# Fitting a minibinder to a TNase-like domain

How can a small protein cover exposed nonpolar side chains while accommodating the polar groups among them? That is the problem posed by this site on a TNase-like domain-containing protein from Hyphomicrobiales, where aliphatic and aromatic residues lie beside amides, hydroxyls and charges. All structures here are computer models, and every effect on binding is predicted from them, not measured.

Target sequence: MRVEVVTSTTFRDVETKQLYRLYGVDACDANQTATFGKQTWPCGVVATAWLVNVTLNRWVACTPIRQTETLKLGRCATGEIPDLAAEMLKLGHAITLPSPEDRLIPTYAQLEKDARAAYRGIWASSFQMPWTFRQQASPPNKP

Starting 64-residue binder: MKKYYNFASFKLDDNLSIESIKAMTEEEFEKFIEEQLELNKYSENMIEIAKDLSKLHNQLKAQR

Each mutant is made from, and compared with, the working design, meaning the best sequence so far.

## 1. Position 64

Problem: What follows from R to N at position 64, the binder's last residue?

Solution: The mutant comes out ahead in the prediction and becomes the working design. A positive side chain gives way to a neutral amide, but neither keeps steady contact with the target, so the contacts do not explain the gain.

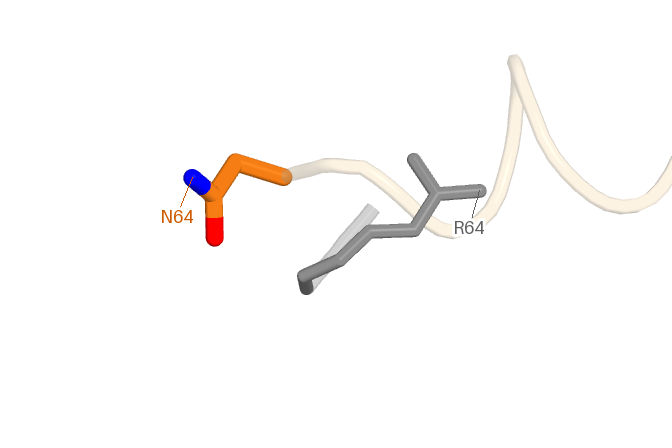
R to N at position 64, with the old side chain gray and the new one orange; target residues, blue in other close-ups, are too distant to appear. In every panel, a dashed line is a polar contact in that particular model; only those that persist from model to model count as bonds in the text.

## 2. Positions 14 and 52

Problem: How does the binder fare with D to Y at position 14, in a loop, and D to E at position 52, in helix 3?

Solution: Predicted affinity is far lower, and both substitutions are dropped. Binder D14 hydrogen-bonds to target T40, while binder D52 lies against target A49 and W50 and hydrogen-bonds to N53. The mutant cannot be placed reliably on the target. Either larger side chain could be responsible.

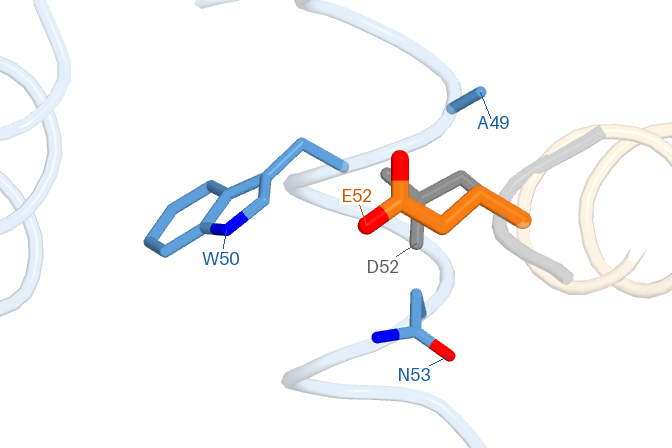
D to E at position 52, with target A49, W50 and N53.

## 3. Position 18

Problem: What does I to W at position 18, in the binder's first helix, do?

Solution: The modelled interaction gets much weaker, so isoleucine stays. It rests on target V45 and T48, whereas the tryptophan mutant has no dependable bound arrangement. The broad indole ring may be too large for this spot on the target helix.

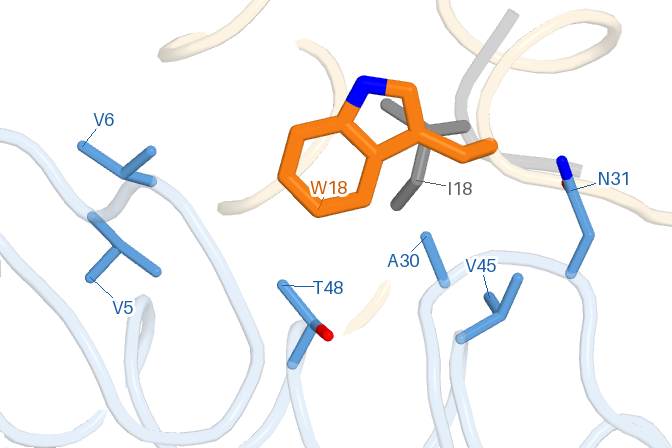
I to W at position 18, with target residues including A30, V45 and T48.

## 4. Position 52

Problem: What is the effect of D to F at position 52, in binder helix 3?

Solution: This mutant underperforms badly in silico and is set aside. Phenylalanine still meets target A49, W50 and N53, but it cannot form aspartate's hydrogen bond to N53. Binder Y5 also loses contact with target H93. Added nonpolar surface apparently cannot replace a short polar group here.

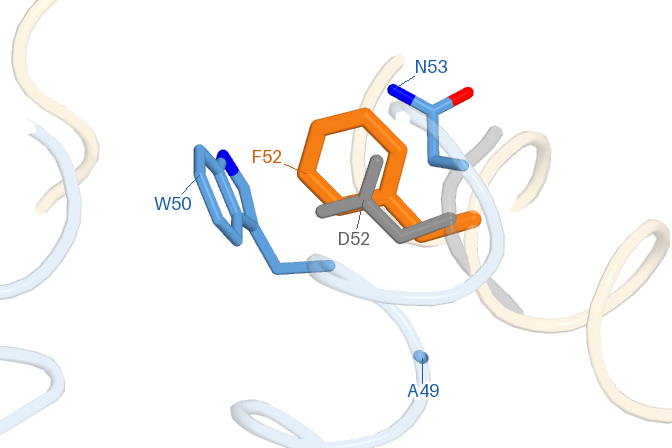
D to F at position 52, beside target A49, W50 and N53.

## 5. Position 56

Problem: How does L to H at position 56, also in binder helix 3, turn out?

Solution: It falls far behind in the prediction, and leucine is retained. Leucine covers the methyl group of target A49; with histidine, the binder's placement becomes uncertain. A polar ring probably suits this small nonpolar patch poorly.

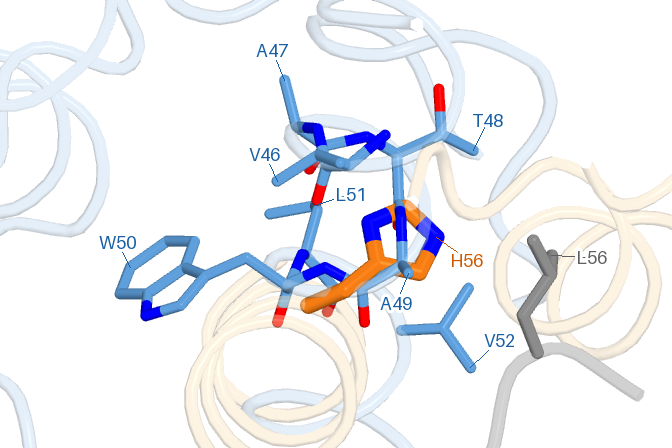
L to H at position 56, overlaid on the earlier pose, with target V46 through V52.

## 6. Position 14

Problem: What happens with D to P at position 14, in the binder's long opening loop?

Solution: Predicted affinity is higher, and proline is carried forward. It stays against target T40 without aspartate's hydrogen bond, while binder F7 loses contact with target V46. Since those losses do not explain a gain, one possibility is that proline's ring holds the loop in a favorable shape.

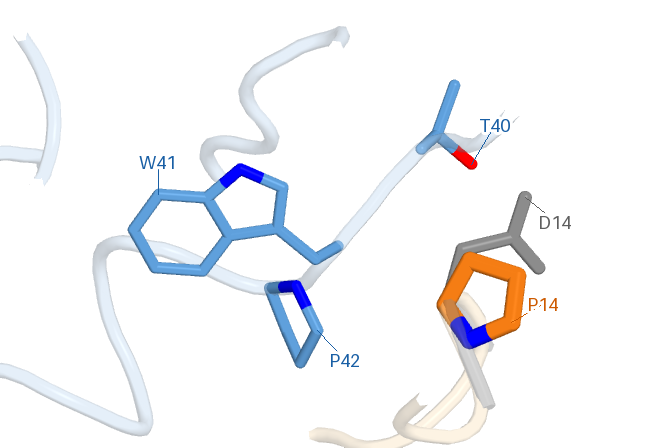
D to P at position 14, with target T40, W41 and P42.

## 7. Position 63

Problem: What comes of Q to R at position 63, in the binder's tail?

Solution: The prediction is essentially unchanged, and the working design keeps glutamine. Its hydrogen bond to target E4 disappears in the mutant, and arginine finds no lasting partner despite the opposite charges. Binder F10 gains contact with target W41. Either these changes offset each other or the tail's bond contributes little.

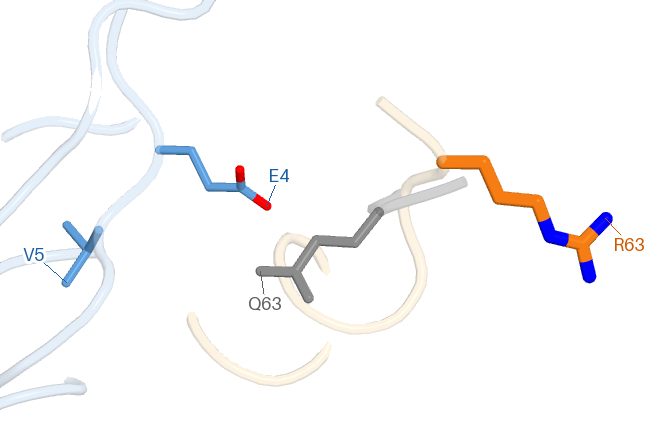
Q to R at position 63, with target E4 and V5.

## 8. Positions 56 and 58

Problem: What results from L to F at position 56 with N to Q at position 58, both in binder helix 3?

Solution: The modelled interaction gets far weaker, and neither is kept. Phenylalanine reaches beyond target A49 to T48 and V52, while binder I18 loses its contact with T48. Either amide at position 58 only grazes target L56. The ring may crowd binder I18, though the paired substitutions leave the cause open.

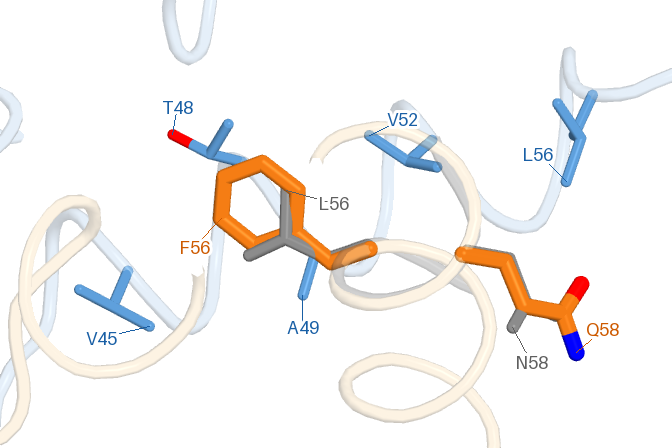
L to F at position 56 and N to Q at position 58, with target V45, T48, A49, V52 and L56.

## 9. Positions 7 and 59

Problem: How do F to H at position 7, in the binder's opening loop, and Q to R at position 59, in helix 3, perform together?

Solution: The pair comes out behind in the prediction and is discarded. Binder F7 nestles against target F36, W41 and G121, whereas the more polar histidine makes no persistent contact. Arginine keeps glutamine's contacts with target E4 and V52, but hydrogen-bonds to the target backbone at V3 instead of V5. Binder F10 picks up target W41. Either substitution could account for the decline.

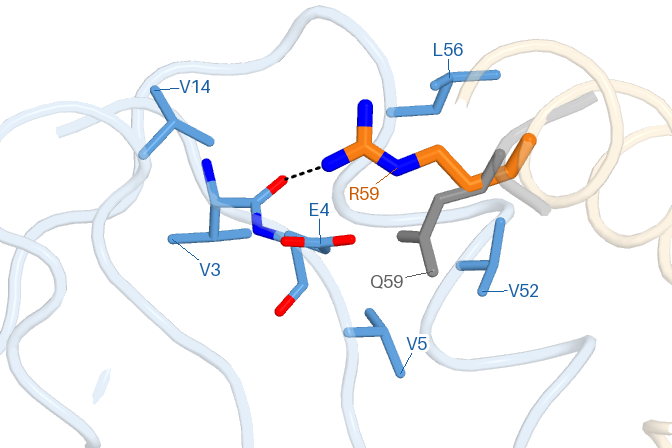
Q to R at position 59, with target residues including V3, E4, V5 and V52.

## 10. Positions 7 and 59

Problem: What about F to L at position 7 with Q to I at position 59 of the binder?

Solution: Predicted affinity is much lower, so F7 and Q59 remain. Leucine touches target H93 and G121 but misses the rings of F36 and W41. Isoleucine cannot make the side-chain hydrogen bond to target V5 and meets target L56 instead. New contacts from binder Y4 to target K90 and binder F10 to target W41 appear insufficient to compensate. Lost aromatic packing and lost hydrogen bonding may both matter.

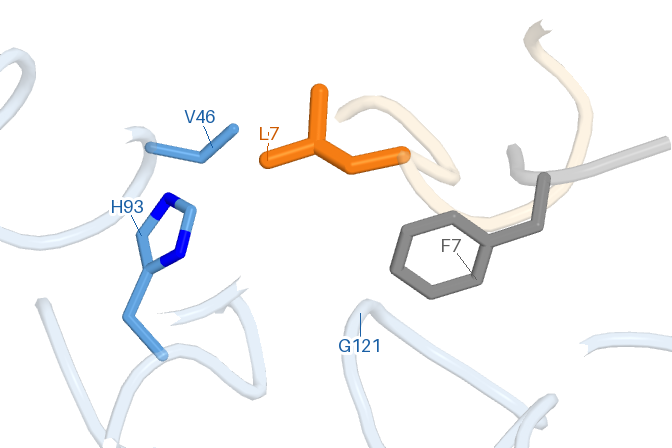
F to L at position 7, with the old binder overlaid on the new pose near target V46, H93 and G121.

## 11. Position 55

Problem: Where does K to A at position 55, in helix 3, leave the binder?

Solution: The mutant outperforms the working design in silico and replaces it. Lysine lies along target V52, N53 and L56; alanine keeps V52 and N53 with just a methyl group, and binder F10 gains contact with target W41. A small, uncharged side chain may let the helix settle without partly burying a charge.

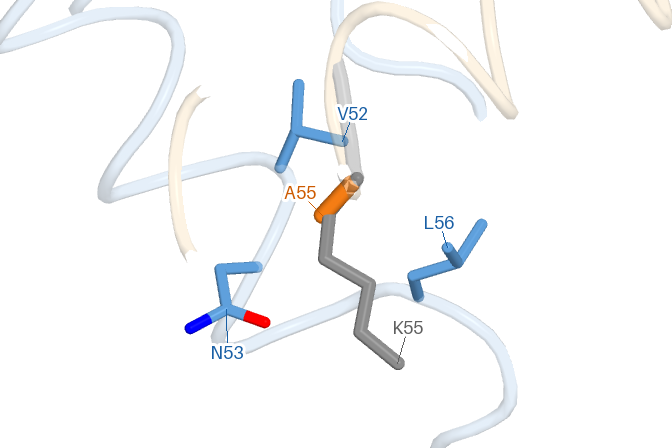
K to A at position 55, with target V52, N53 and L56.

## 12. Position 55

Problem: How does the binder respond to A to E at position 55?

Solution: It comes out far behind in the prediction, so alanine stays. Glutamate touches target N53 and L56 but gives up V52, and binder A8 separates from target F36. A carboxylate is costly to strip of water, which may explain its poor showing beside these nonpolar residues.

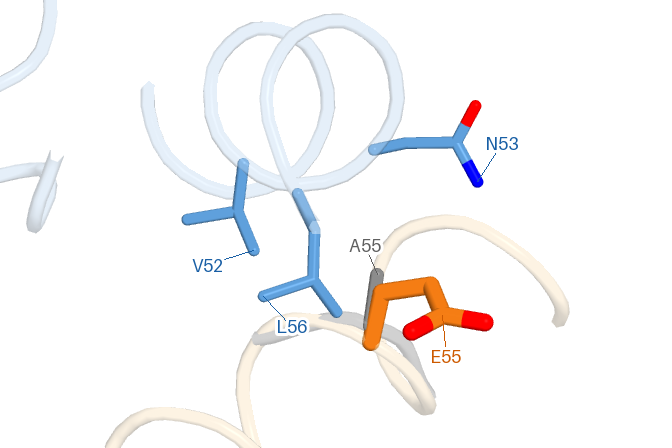
A to E at position 55, beside target V52, N53 and L56.

## 13. Positions 9 and 45

Problem: What do S to G at position 9, in the binder's opening loop, and N to E at position 45, in helix 3, bring?

Solution: The modelled interaction gets stronger, and both join the working design. Serine has no steady target partner and glycine only brushes target F36, while position 45 has no steady contact in either form. Elsewhere, binder Y5 gains a backbone-to-backbone hydrogen bond with target G121, and binder N6 meets target A124. Glycine's flexibility might let the loop adjust, but neither substitution can be credited alone.

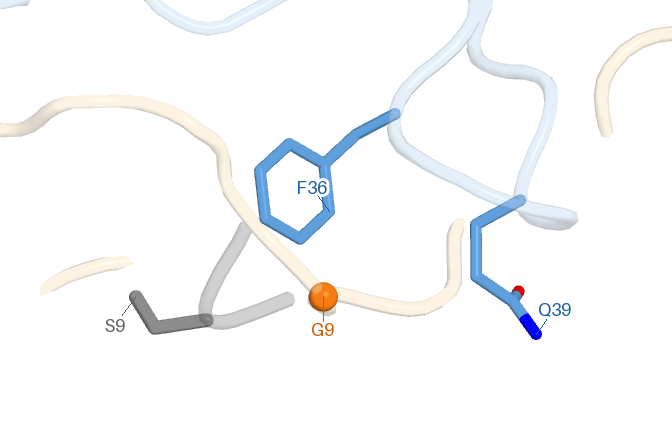
S to G at position 9, with the old binder overlaid on the new pose near target F36 and Q39.

## 14. Position 6

Problem: What follows from N to D at position 6, in the same binder loop?

Solution: Predicted affinity is lower, and asparagine is kept. It sits against target A124, whereas aspartate only skims target A118 and Y119. The backbone bond from binder Y5 to target G121 disappears, as do contacts from binder Y4 to target K90 and binder F7 to target V46. Since the side chains are similar in size, the new charge or the lost amide probably unsettles the loop.

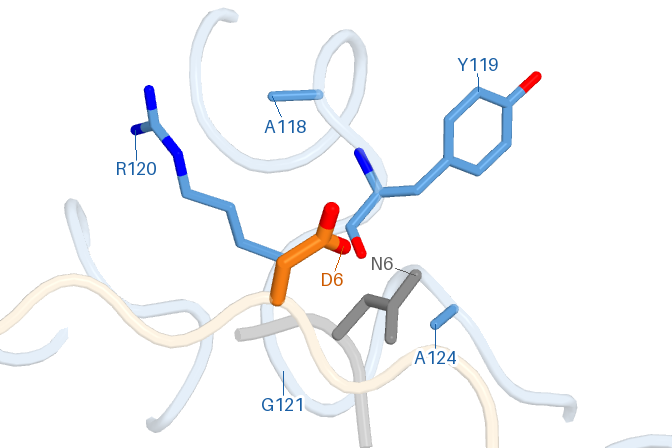
N to D at position 6, with target A118 through G121 and A124.

## 15. Position 4

Problem: What does Y to D at position 4, near the start of the binder loop, do?

Solution: The mutant underperforms in silico and is not adopted. Tyrosine spreads over target K90, L91 and R120, while aspartate holds no stable contact. Although lysine and arginine are positive, their long carbon chains, together with leucine, seem to favor a ring over a short acid.

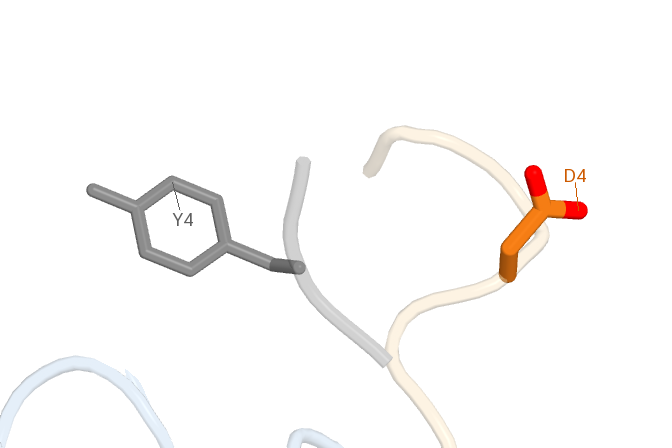
Y to D at position 4, with the old binder overlaid on the new pose and no target residue near enough to draw.

## 16. Position 14

Problem: How does P to V at position 14, in the binder loop, compare?

Solution: The modelled interaction gets much weaker, so proline remains. Both residues touch target T40, but with valine, binder Y4 loses target K90 and L91, and binder N6 loses target A124. These distant losses suggest that position 14 influences the shape of the whole loop.

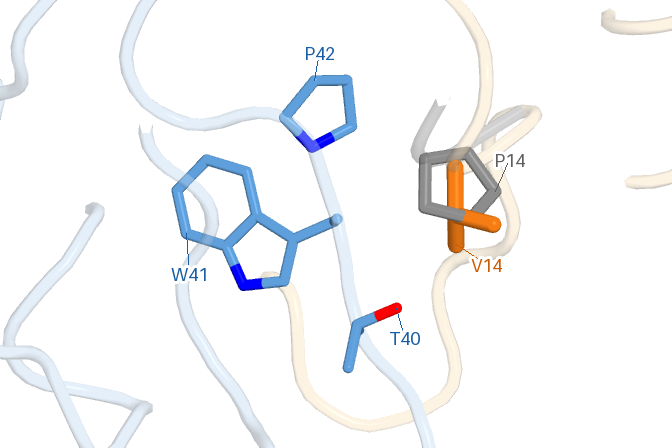
P to V at position 14, with target T40, W41 and P42.

## The resulting design

The best design carries S to G at position 9, D to P at position 14, N to E at position 45, K to A at position 55 and R to N at position 64. Its predicted affinity is far higher than that of the start, and its interface is modelled with confidence. Binder K2, initially against target W50, now forms a salt bridge with target E87.

Final sequence: MKKYYNFAGFKLDPNLSIESIKAMTEEEFEKFIEEQLELNKYSEEMIEIAKDLSALHNQLKAQN

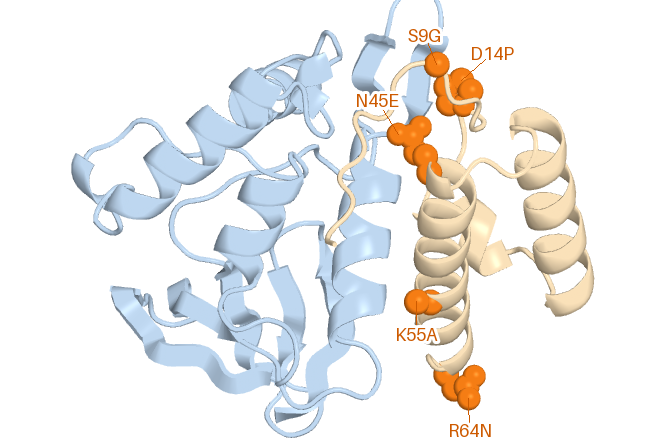
The final complex, with the target pale blue, the binder pale orange and side chains that differ from the start as orange spheres.

## What does this target want from a binder?

The predictions favor a loop that lays aromatic rings on the target: binder Y4 across target K90, L91 and R120, and binder F7 among target W41, V46, H93 and G121. They also favor a neutral amide at binder position 6 and proline at 14, with the backbone of binder Y5 bonded to target G121. Binder G9 and E45 are supported only as a pair, and the benefit of N64 is unexplained.

Against the target helix, the predictions favor aliphatic I18 and L56 on the binder, a small A55, and a short D52 that hydrogen-bonds to target N53. Binder Q59 adds a bond to the backbone of target V5, although its contribution is never separated from that of binder F7.

The predictions argue against rings at binder positions 18, 52 and 56, acids at 4, 6 and 55, and valine at 14. At this site, a matching shape appears to count for more than added bulk or an opposite charge.